The starting design is a 68-residue helical minibinder that rests its first and third helices against a bacterial flavodoxin.

Target: MARILIVYHSQTGNTEKMARAVEEGARGIENARVVLRKAGDASLDDLLQADGLAIGTPENFGYMSGMIKDFFDRTYVAAQDKVFRKPYVVFISAGNDGTGALNAIERIALGYKFKKVYEPVISKGRVTEEILARCRELGATLAGGCQMGIY

Starting design: SLEEKVKKLLKFFKDKINDEKSLKKAIKMLKEIMKIKDEEERNDKLAELSHKVIKSYYTGADLEELLN

A model of the two together, with the target as the first chain:
């Protein structure tokens, strides 16, 4: 059974809508267990037990939210050498860009030695149904690959 | 094991592919990919194939076109 951790922060509800769609897509994969956590509630143990990780943040000031950064700050040192090539994907809610938050997350992911397994979903402005469909695809892609052992 | 992985992929294809022509093509491609000896290269190709199946399922994209 593949364990999928979705860690997210949301202030206005936009990132939460995206996280729920990622959860829905991942739950559509047989023998996948999905754990949805707000960043403040996500633990090192959640990260270590996960077979795959989805990271969701609004873009605040061209960067990830402070709560997602806090998750990284709390887990980074203890996770070293324990999460090699752990599959991950990213979803971002932004006003007009999102690449600052994306680039920051991807740089930190290199330090963990996570494996990027699919293109990120970046919502610009209002979260549309097209974006939510891409989030469901993102979740299914992460969960499916982990369950099949191809990452 | 490779056998277990093939079994999971076949089940996944049967669950997510709705037309027989695309299913037969995906199975043929799976068999060709399984001939790749390097594990990392093989897994990358399996992931590429699986992503096309998932994209078709979730977006309605024509799987036969994606597989070509």
């Amino acid at each position: 059974m593949a364990r999928i951790l979705i860690v997210y922060h949301s202030q206005t509800g936009n990132t939460e809508k995206m996280a729920r769609a990622v959860e829905e897509g991942a739950r559509g994969i047989e023998n996948a267990r999905v754990v949805l956590r707000k960043a403040g509630d996500a633990s090192l143990d959640d990260l270590l037990q996960a077979d795959g990780l989805a990271i969701g943040t609004p873009e605040n000031f061209g960067y990830m939210s402070g709560m997602i950064k806090d998750f990284f700050d709390r887990t980074y040192v203890a996770a070293q050498d324990k999460v090699f090539r752990k599959p991950y994907v990213v979803f971002i809610s932004a006003g007009n860009d999102g690449t600052g938050a994306l680039n920051a997350i991807e740089r930190i992911a290199l330090g963990y030695k996570f494996k990027k397994v699919y293109e990120p979903v970046i919502s610009k402005g209002r979260v549309t149904e097209e974006i939510l469909a891409r989030c469901r695809e993102l979740g299914a892609t992460l969960a499916g690959g982990c369950q099949m052992g191809i990452y | 094991s490779l056998e277990e992985k093939v079994k999971k992929l076949l089940k996944f294809f049967k669950d997510k592919i709705n037309d027989e022509k695309s299913l037969k093509k995906a199975i043929k491609m799976l068999k060709e990919i399984m001939k790749i000896k390097d594990e990392e290269e093989r897994n990358d190709k399996l992931a590429e194939l699986s992503h096309k199946v998932i994209k078709s399922y979730y977006t309605g994209a024509d799987l036969e076109e994606l597989l070509n």

In binder helix 1, Leu9 and Phe12 meet the target's Met148, while Lys5 and Lys8 hydrogen-bond to the nearby target backbone. Binder helix 3 runs from the target's Ile150 and Tyr151 along the helix bearing Thr141, Ala140 and Glu137. Every structure and outcome here is computed, with nothing measured in a lab. Each step is compared with the template, the best design up to that point.

## Step 1: Valine and glutamate

What does K16V+N43E do? It comes out far behind in the prediction. Binder position 16, in helix 1, loses a faint touch on the target's Gly28 and Ile29. In helix 3, position 43 trades the target's Ile150 for a salt bridge with Arg85, while the binder's Lys8 and Lys11 lose their polar links. The new bridge apparently cannot compensate, though neither change is isolated.

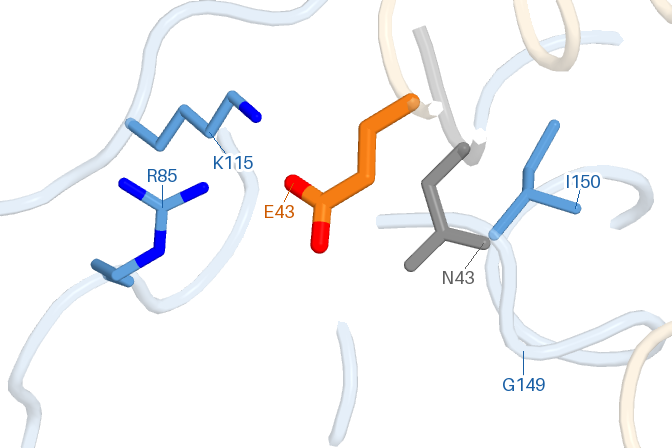
N43E near target Arg85 and Ile150, with the old side chain gray, the new one orange and target residues blue. In every panel, a dashed line is a polar contact in that particular model; the text follows the consensus of the predictions, so the two can differ.

## Step 2: Glutamine and valine

How does K16Q+A47V fare? It is expected to hurt. The binder's Gln16 only grazes target Glu30, and Val47, in helix 3, meets the same target Ile150 and Tyr151 that alanine did. The binder's Lys5 and Lys8 lose their backbone hydrogen bonds, perhaps because the branched valine nudges the pose.

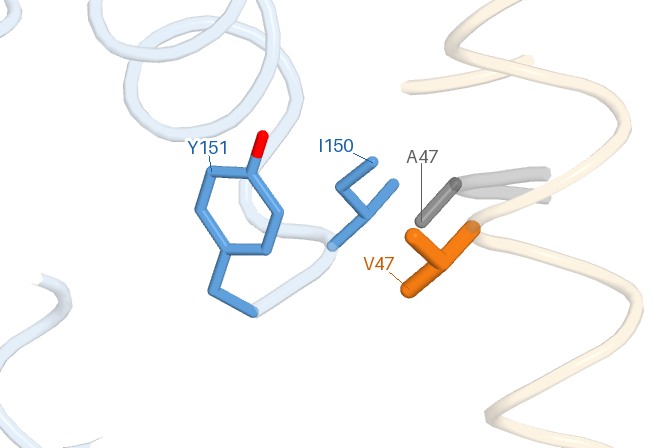
A47V beside target Ile150 and Tyr151.

## Step 3: Tryptophan at 47

What about A47W? This change falls behind in the prediction. The indole keeps alanine's partners and adds the target's Thr141, Gly144, Gly145 and Met148, yet the same lysine hydrogen bonds vanish. As with valine, extra bulk here may come at the expense of helix 1's fit.

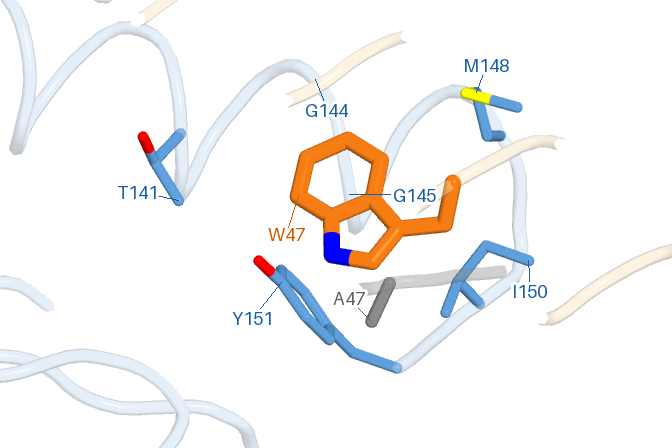
A47W among target Thr141, Gly144, Gly145, Met148, Ile150 and Tyr151.

## Step 4: A hydroxyl in helix 1

Does F12Y help? No, it is expected to hurt. The binder's Phe12 lies against target Met148, whereas tyrosine meets Ile29 instead. A polar hydroxyl may sit awkwardly on a ring among these greasy side chains.

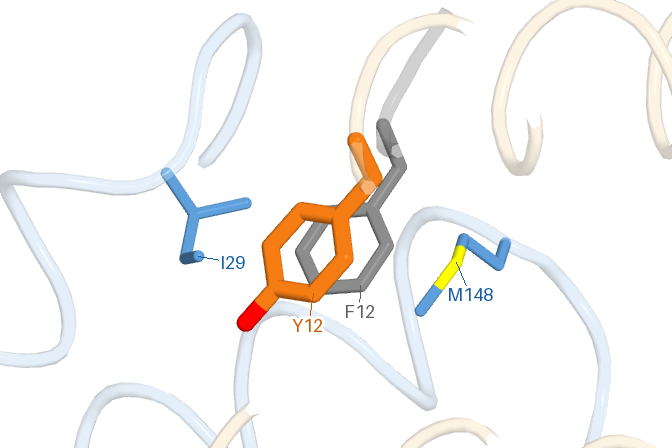
F12Y with target Ile29 and Met148.

## Step 5: Tryptophan at 43

Where does N43W land? It lands far behind in the prediction. The binder's Asn43 rests on target Ile150, but tryptophan turns to Tyr151. Over in helix 1, Lys8 lets go of target Gln147 and Lys11 loses its salt bridge to target Glu30, suggesting that the large ring shifts the whole binder.

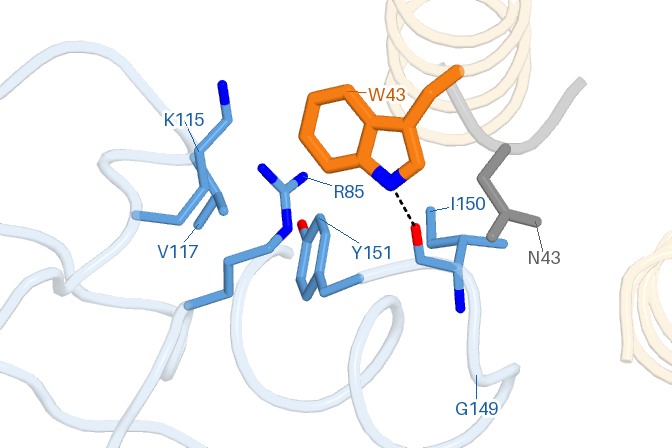
N43W near target Ile150 and Tyr151.

## Step 6: Tryptophan and isoleucine

What comes of D15W+L46I? The pair is expected to hurt badly. In helix 1, losing Asp15 removes a negative charge near the target's Glu30, but the tryptophan only skims Gly28 and Glu30. In helix 3, Ile46 meets target Ile150 as leucine did, while the binder's Asp44 loses its salt bridge to target Lys115. An exposed indole or isoleucine's poorer fit to a helix could be responsible.

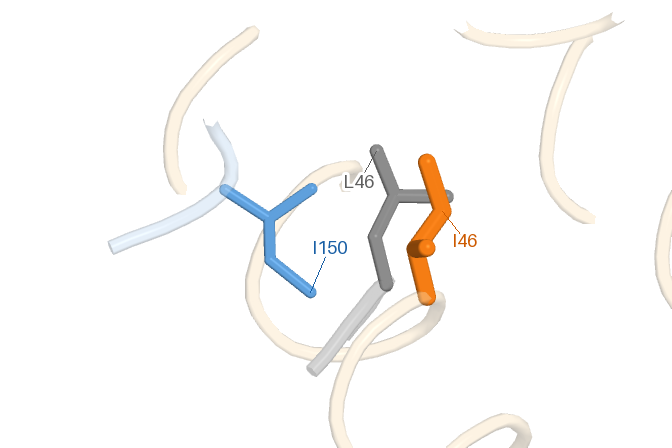
L46I next to target Ile150.

## Step 7: Tyrosine at 43

Is N43Y an improvement? It comes out far behind in the prediction. Tyrosine keeps only a glancing contact with target Ile150. The binder's Lys16 gains a salt bridge to target Glu30, but Lys5 and Lys8 lose their backbone hydrogen bonds. This corner seems to suit the compact asparagine better than a ring.

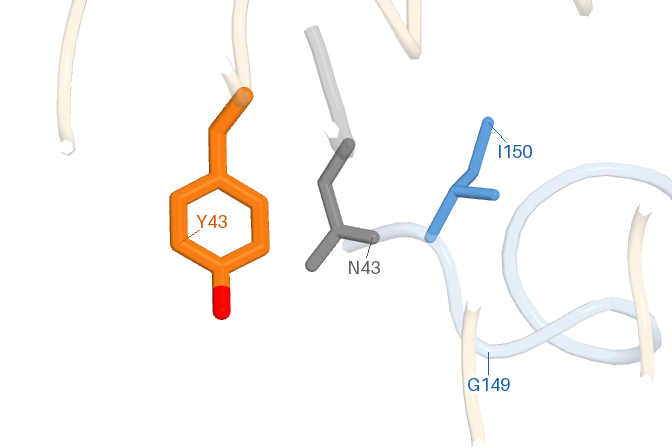
N43Y near target Gly149 and Ile150.

## Step 8: Alanine in helix 1

What happens with V6A? It comes out ahead in the prediction and becomes the template. Neither side chain makes lasting contact with the target, and the binder's Lys8 even stops leaning on target Gln147, so the contacts don't explain the gain. Alanine favors helices more than valine does, which might steady helix 1.

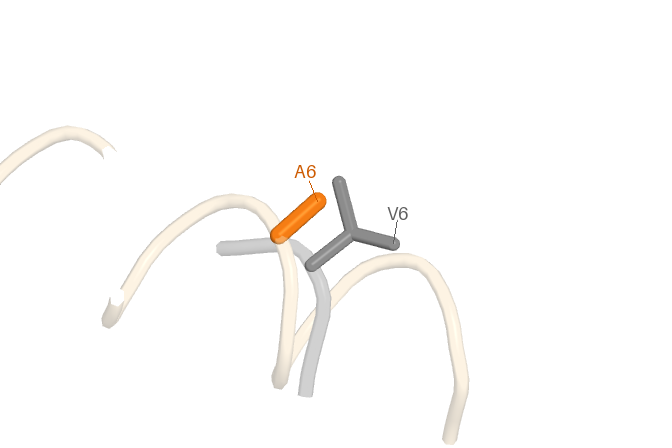
V6A, with no target residue close enough to draw.

## Step 9: Two changes in helix 3

How does H51Y+I54N compare? It trails far behind in the prediction. The binder's His51 nestles among target Tyr118, Thr141 and Tyr151, hydrogen-bonding to the last. Tyrosine retains Tyr118 but bonds to target Glu119 instead. At binder position 54, isoleucine covers target Glu137, Ala140 and Thr141, whereas polar asparagine scarcely reaches the surface. Both changes loosen contact with the target helix, so either could be responsible.

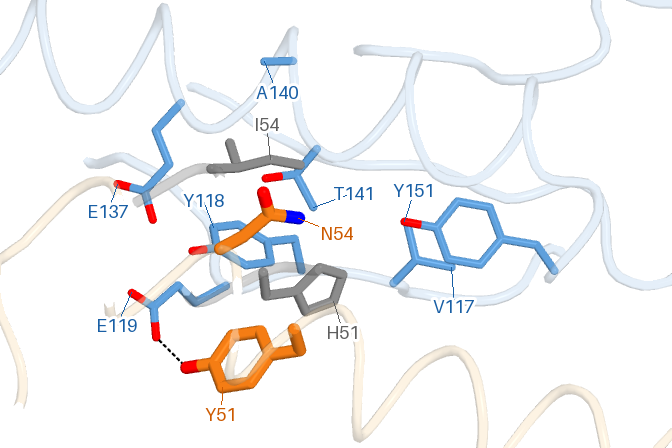
H51Y+I54N with target Tyr118, Glu119, Glu137, Ala140, Thr141 and Tyr151.

## Step 10: Methionine at 46

Does L46M make a difference? It comes out about level in the prediction and is not kept. Methionine, another nonpolar side chain of similar size, takes over leucine's contact with target Ile150. Elsewhere, the binder's Lys8 regains target Gln147 as Lys5 leaves Ile150.

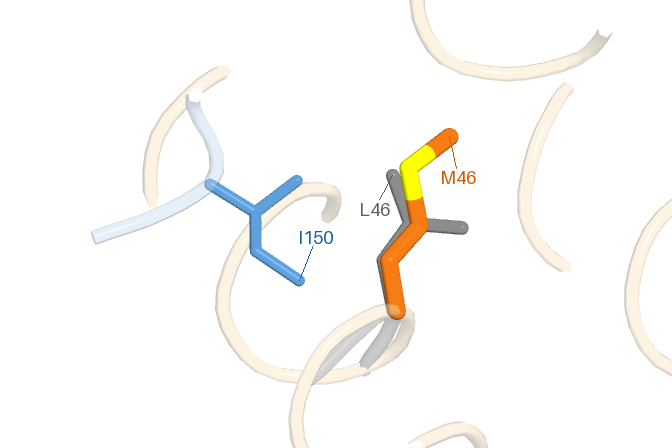
L46M against target Ile150.

## Step 11: Isoleucine and methionine

What is the effect of N43I+I54M? It is expected to hurt considerably. The binder's Ile43 merely brushes target Arg85, Ile150 and Tyr151, where asparagine sat firmly on Ile150. Met54 keeps target Thr141 but exchanges Glu137 and Ala140 for Gly144, and helix 1 loses polar links. Earlier results cast suspicion on position 43, although this pair cannot settle it.

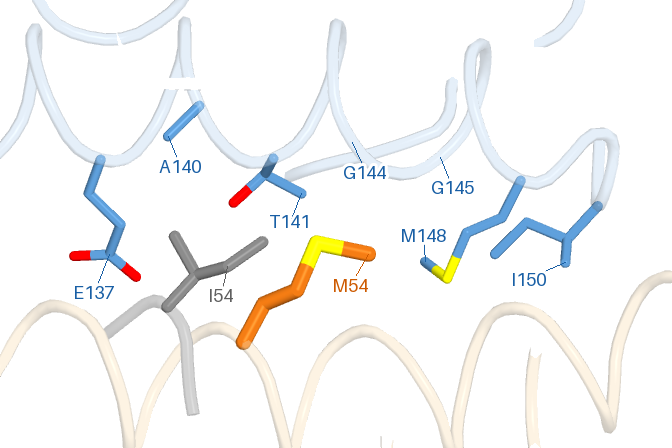
I54M along target Glu137, Ala140, Thr141 and Gly144.

## Step 12: Two aromatic swaps

And F12Y+Y58W? The prediction puts it far behind. The binder's Tyr12 adds target Ile29 to the Met148 contact. Near the end of helix 3, Trp58 keeps tyrosine's partners, target Arg136, Glu137 and Ala140, and adds Gly25. The binder's Lys5 and Lys8 lose some packing. Since F12Y was already unfavorable alone, tryptophan's share is unclear.

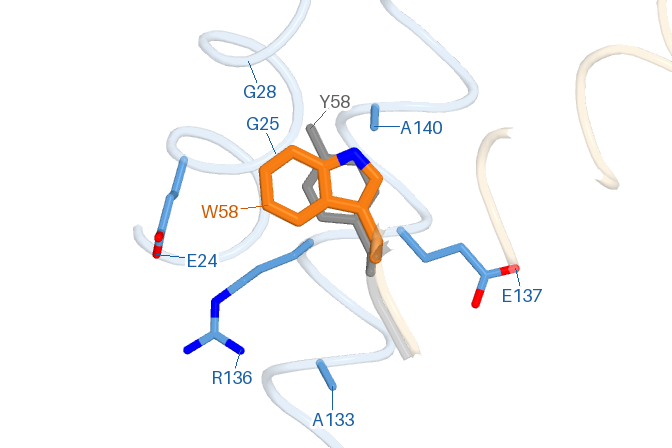
Y58W with target Gly25, Arg136, Glu137 and Ala140.

## Step 13: A longer amide

What does N43Q bring? It brings a large drop in the prediction. Glutamine preserves the contact with target Ile150 and adds a hydrogen bond to the backbone of target Gly149, so the contacts offer no explanation. Every replacement tried at binder position 43 is larger than asparagine, which hints at a tight steric requirement.

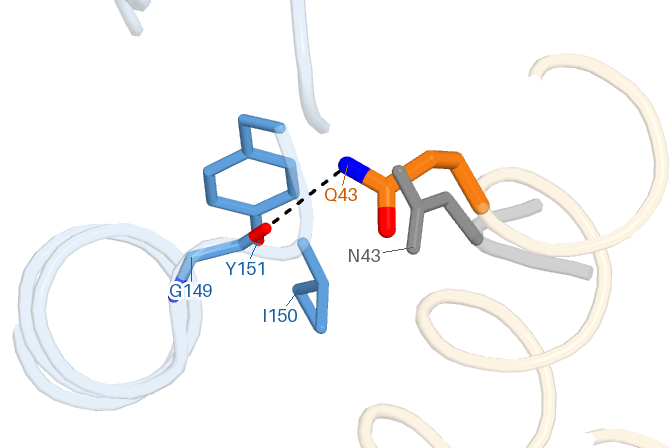
N43Q beside target Gly149, Ile150 and Tyr151.

## Step 14: A charge reversal

Does E48K matter? It is expected to make little difference, and the template stays. Although binder position 48 lies in helix 3, neither glutamate nor lysine steadily engages the target, which probably explains why either charge is tolerated.

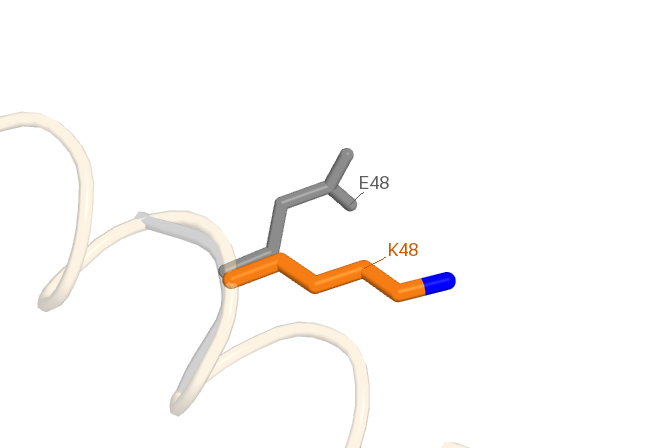
E48K, with no target residue within drawing range.

## Step 15: Tyrosine at 12

How does F12Y do on the template carrying V6A? It falls far behind in the prediction. This time tyrosine keeps target Met148 while adding Ile29, so losing Met148 cannot be the general explanation. The contacts leave the cause open, though burying the hydroxyl remains a plausible cost. The result also shows that F12Y alone could account for step 12.

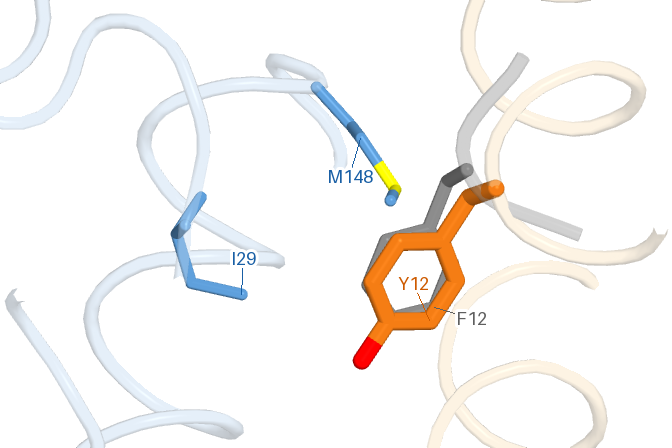
F12Y alongside target Ile29 and Met148.

## Step 16: Aspartate at 12

What follows from F12D? It is expected to help, and it joins V6A in the template. Aspartate gives up target Met148 and sits near the like-charged Glu30, neither of which looks favorable. But helix 1 resettles: Leu2 reaches target Ile150, Lys5 moves onto Met148, and Lys8 forms a salt bridge with Glu30, while both lysines release their backbone hydrogen bonds. Removing the ring may permit a better pose that neither phenylalanine nor tyrosine allows.

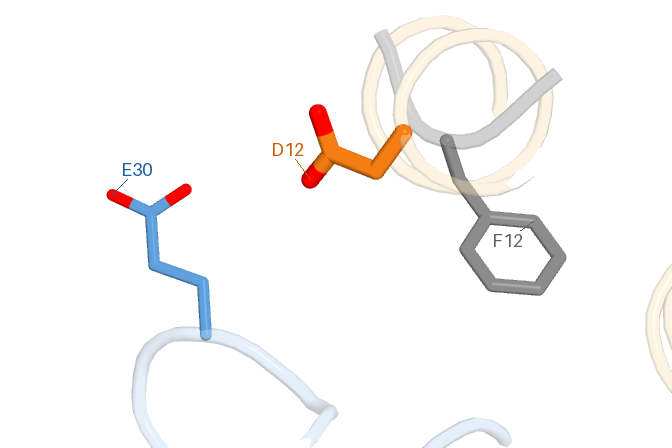
F12D near target Glu30, with the old binder laid onto the new pose.

## Step 17: Lysine and phenylalanine

How does L9K+H51F turn out? It comes out far behind in the prediction, with no reliable placement on the target, so its new contacts are unknown. In the template, the binder's Leu9 lies against target Gly144, and His51 hydrogen-bonds to target Tyr151 beside Tyr118 and Thr141. Lysine would bring charge into a close nonpolar contact, and phenylalanine cannot make that bond. Either might unseat the binder.

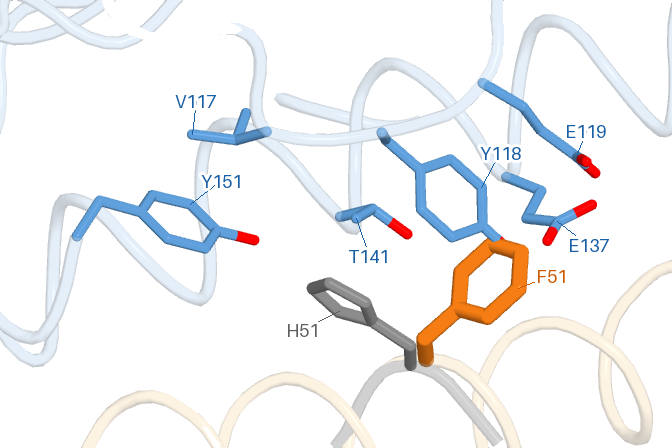
H51F near target Tyr118, Thr141 and Tyr151, with the variant laid onto the earlier design's pose.

## Step 18: Positions 14 and 50

What does K14I+S50M do? It comes out ahead in the prediction, and both changes are kept. Binder position 14, in helix 1, has no steady partner on the target before or after. In helix 3, Ser50 hardly reached target Met148, but methionine spreads across Thr141, Gly144, Gly145 and Met148, while the binder's His51 loses packing against target Tyr151 and retains the hydrogen bond. Glycines leave a shallow hollow that a flexible nonpolar chain can fill, making S50M the likelier contributor, though it is never tested alone.

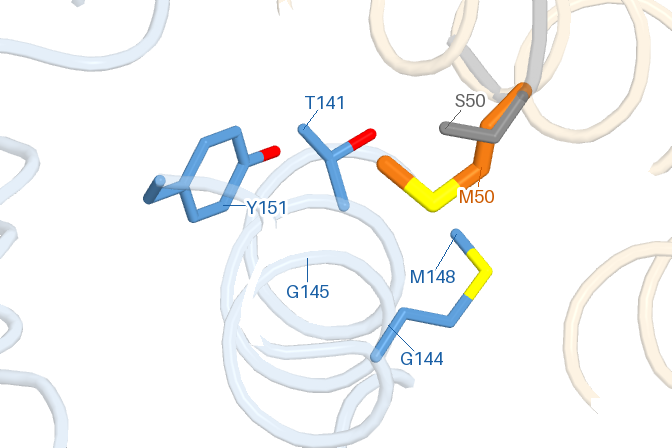
S50M over target Thr141, Gly144, Gly145 and Met148.

## What this target wants

The best design carries V6A+F12D+K14I+S50M. It comes out far ahead of the start in the prediction, with a confidently modelled interface.

Final design: SLEEKAKKLLKDFIDKINDEKSLKKAIKMLKEIMKIKDEEERNDKLAELMHKVIKSYYTGADLEELLN

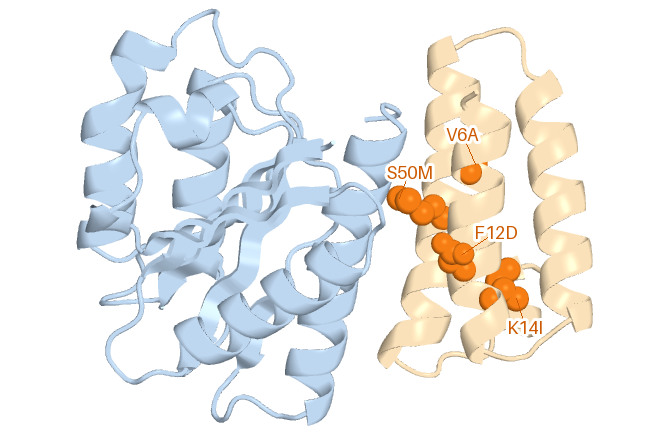
The final complex, with the target pale blue, the binder pale orange and side chains that differ from the start as orange spheres.

The predictions favor nonpolar cover for the target's surface from Ala140 to Ile150. The binder's Leu2 and Leu46 meet target Met148 and Ile150, Leu9 and Met50 cover the glycine patch, and Ile54 sits on target Glu137 and Ala140. Methionine is an acceptable substitute at binder position 46. At the edges, the binder's Tyr58 lies along target Arg136, Glu137 and Ala140, Phe13 meets target Ile29, and Lys8 pairs with target Glu30.

They also favor a compact asparagine at binder position 43, alanine at 6 and 47, and aspartate over an aromatic ring at 12. Histidine at 51, with its hydrogen bond to target Tyr151, looks worth keeping, although its replacements were only tried in pairs.

The predictions argue against enlarging binder positions 43 or 47, placing tyrosine at 12 and, less certainly, putting charged or polar side chains at 9 or 54. Extra contacts alone are a poor guide: Trp47 and Met50 reach much the same target patch, yet only the design with the flexible chain at 50 is expected to gain.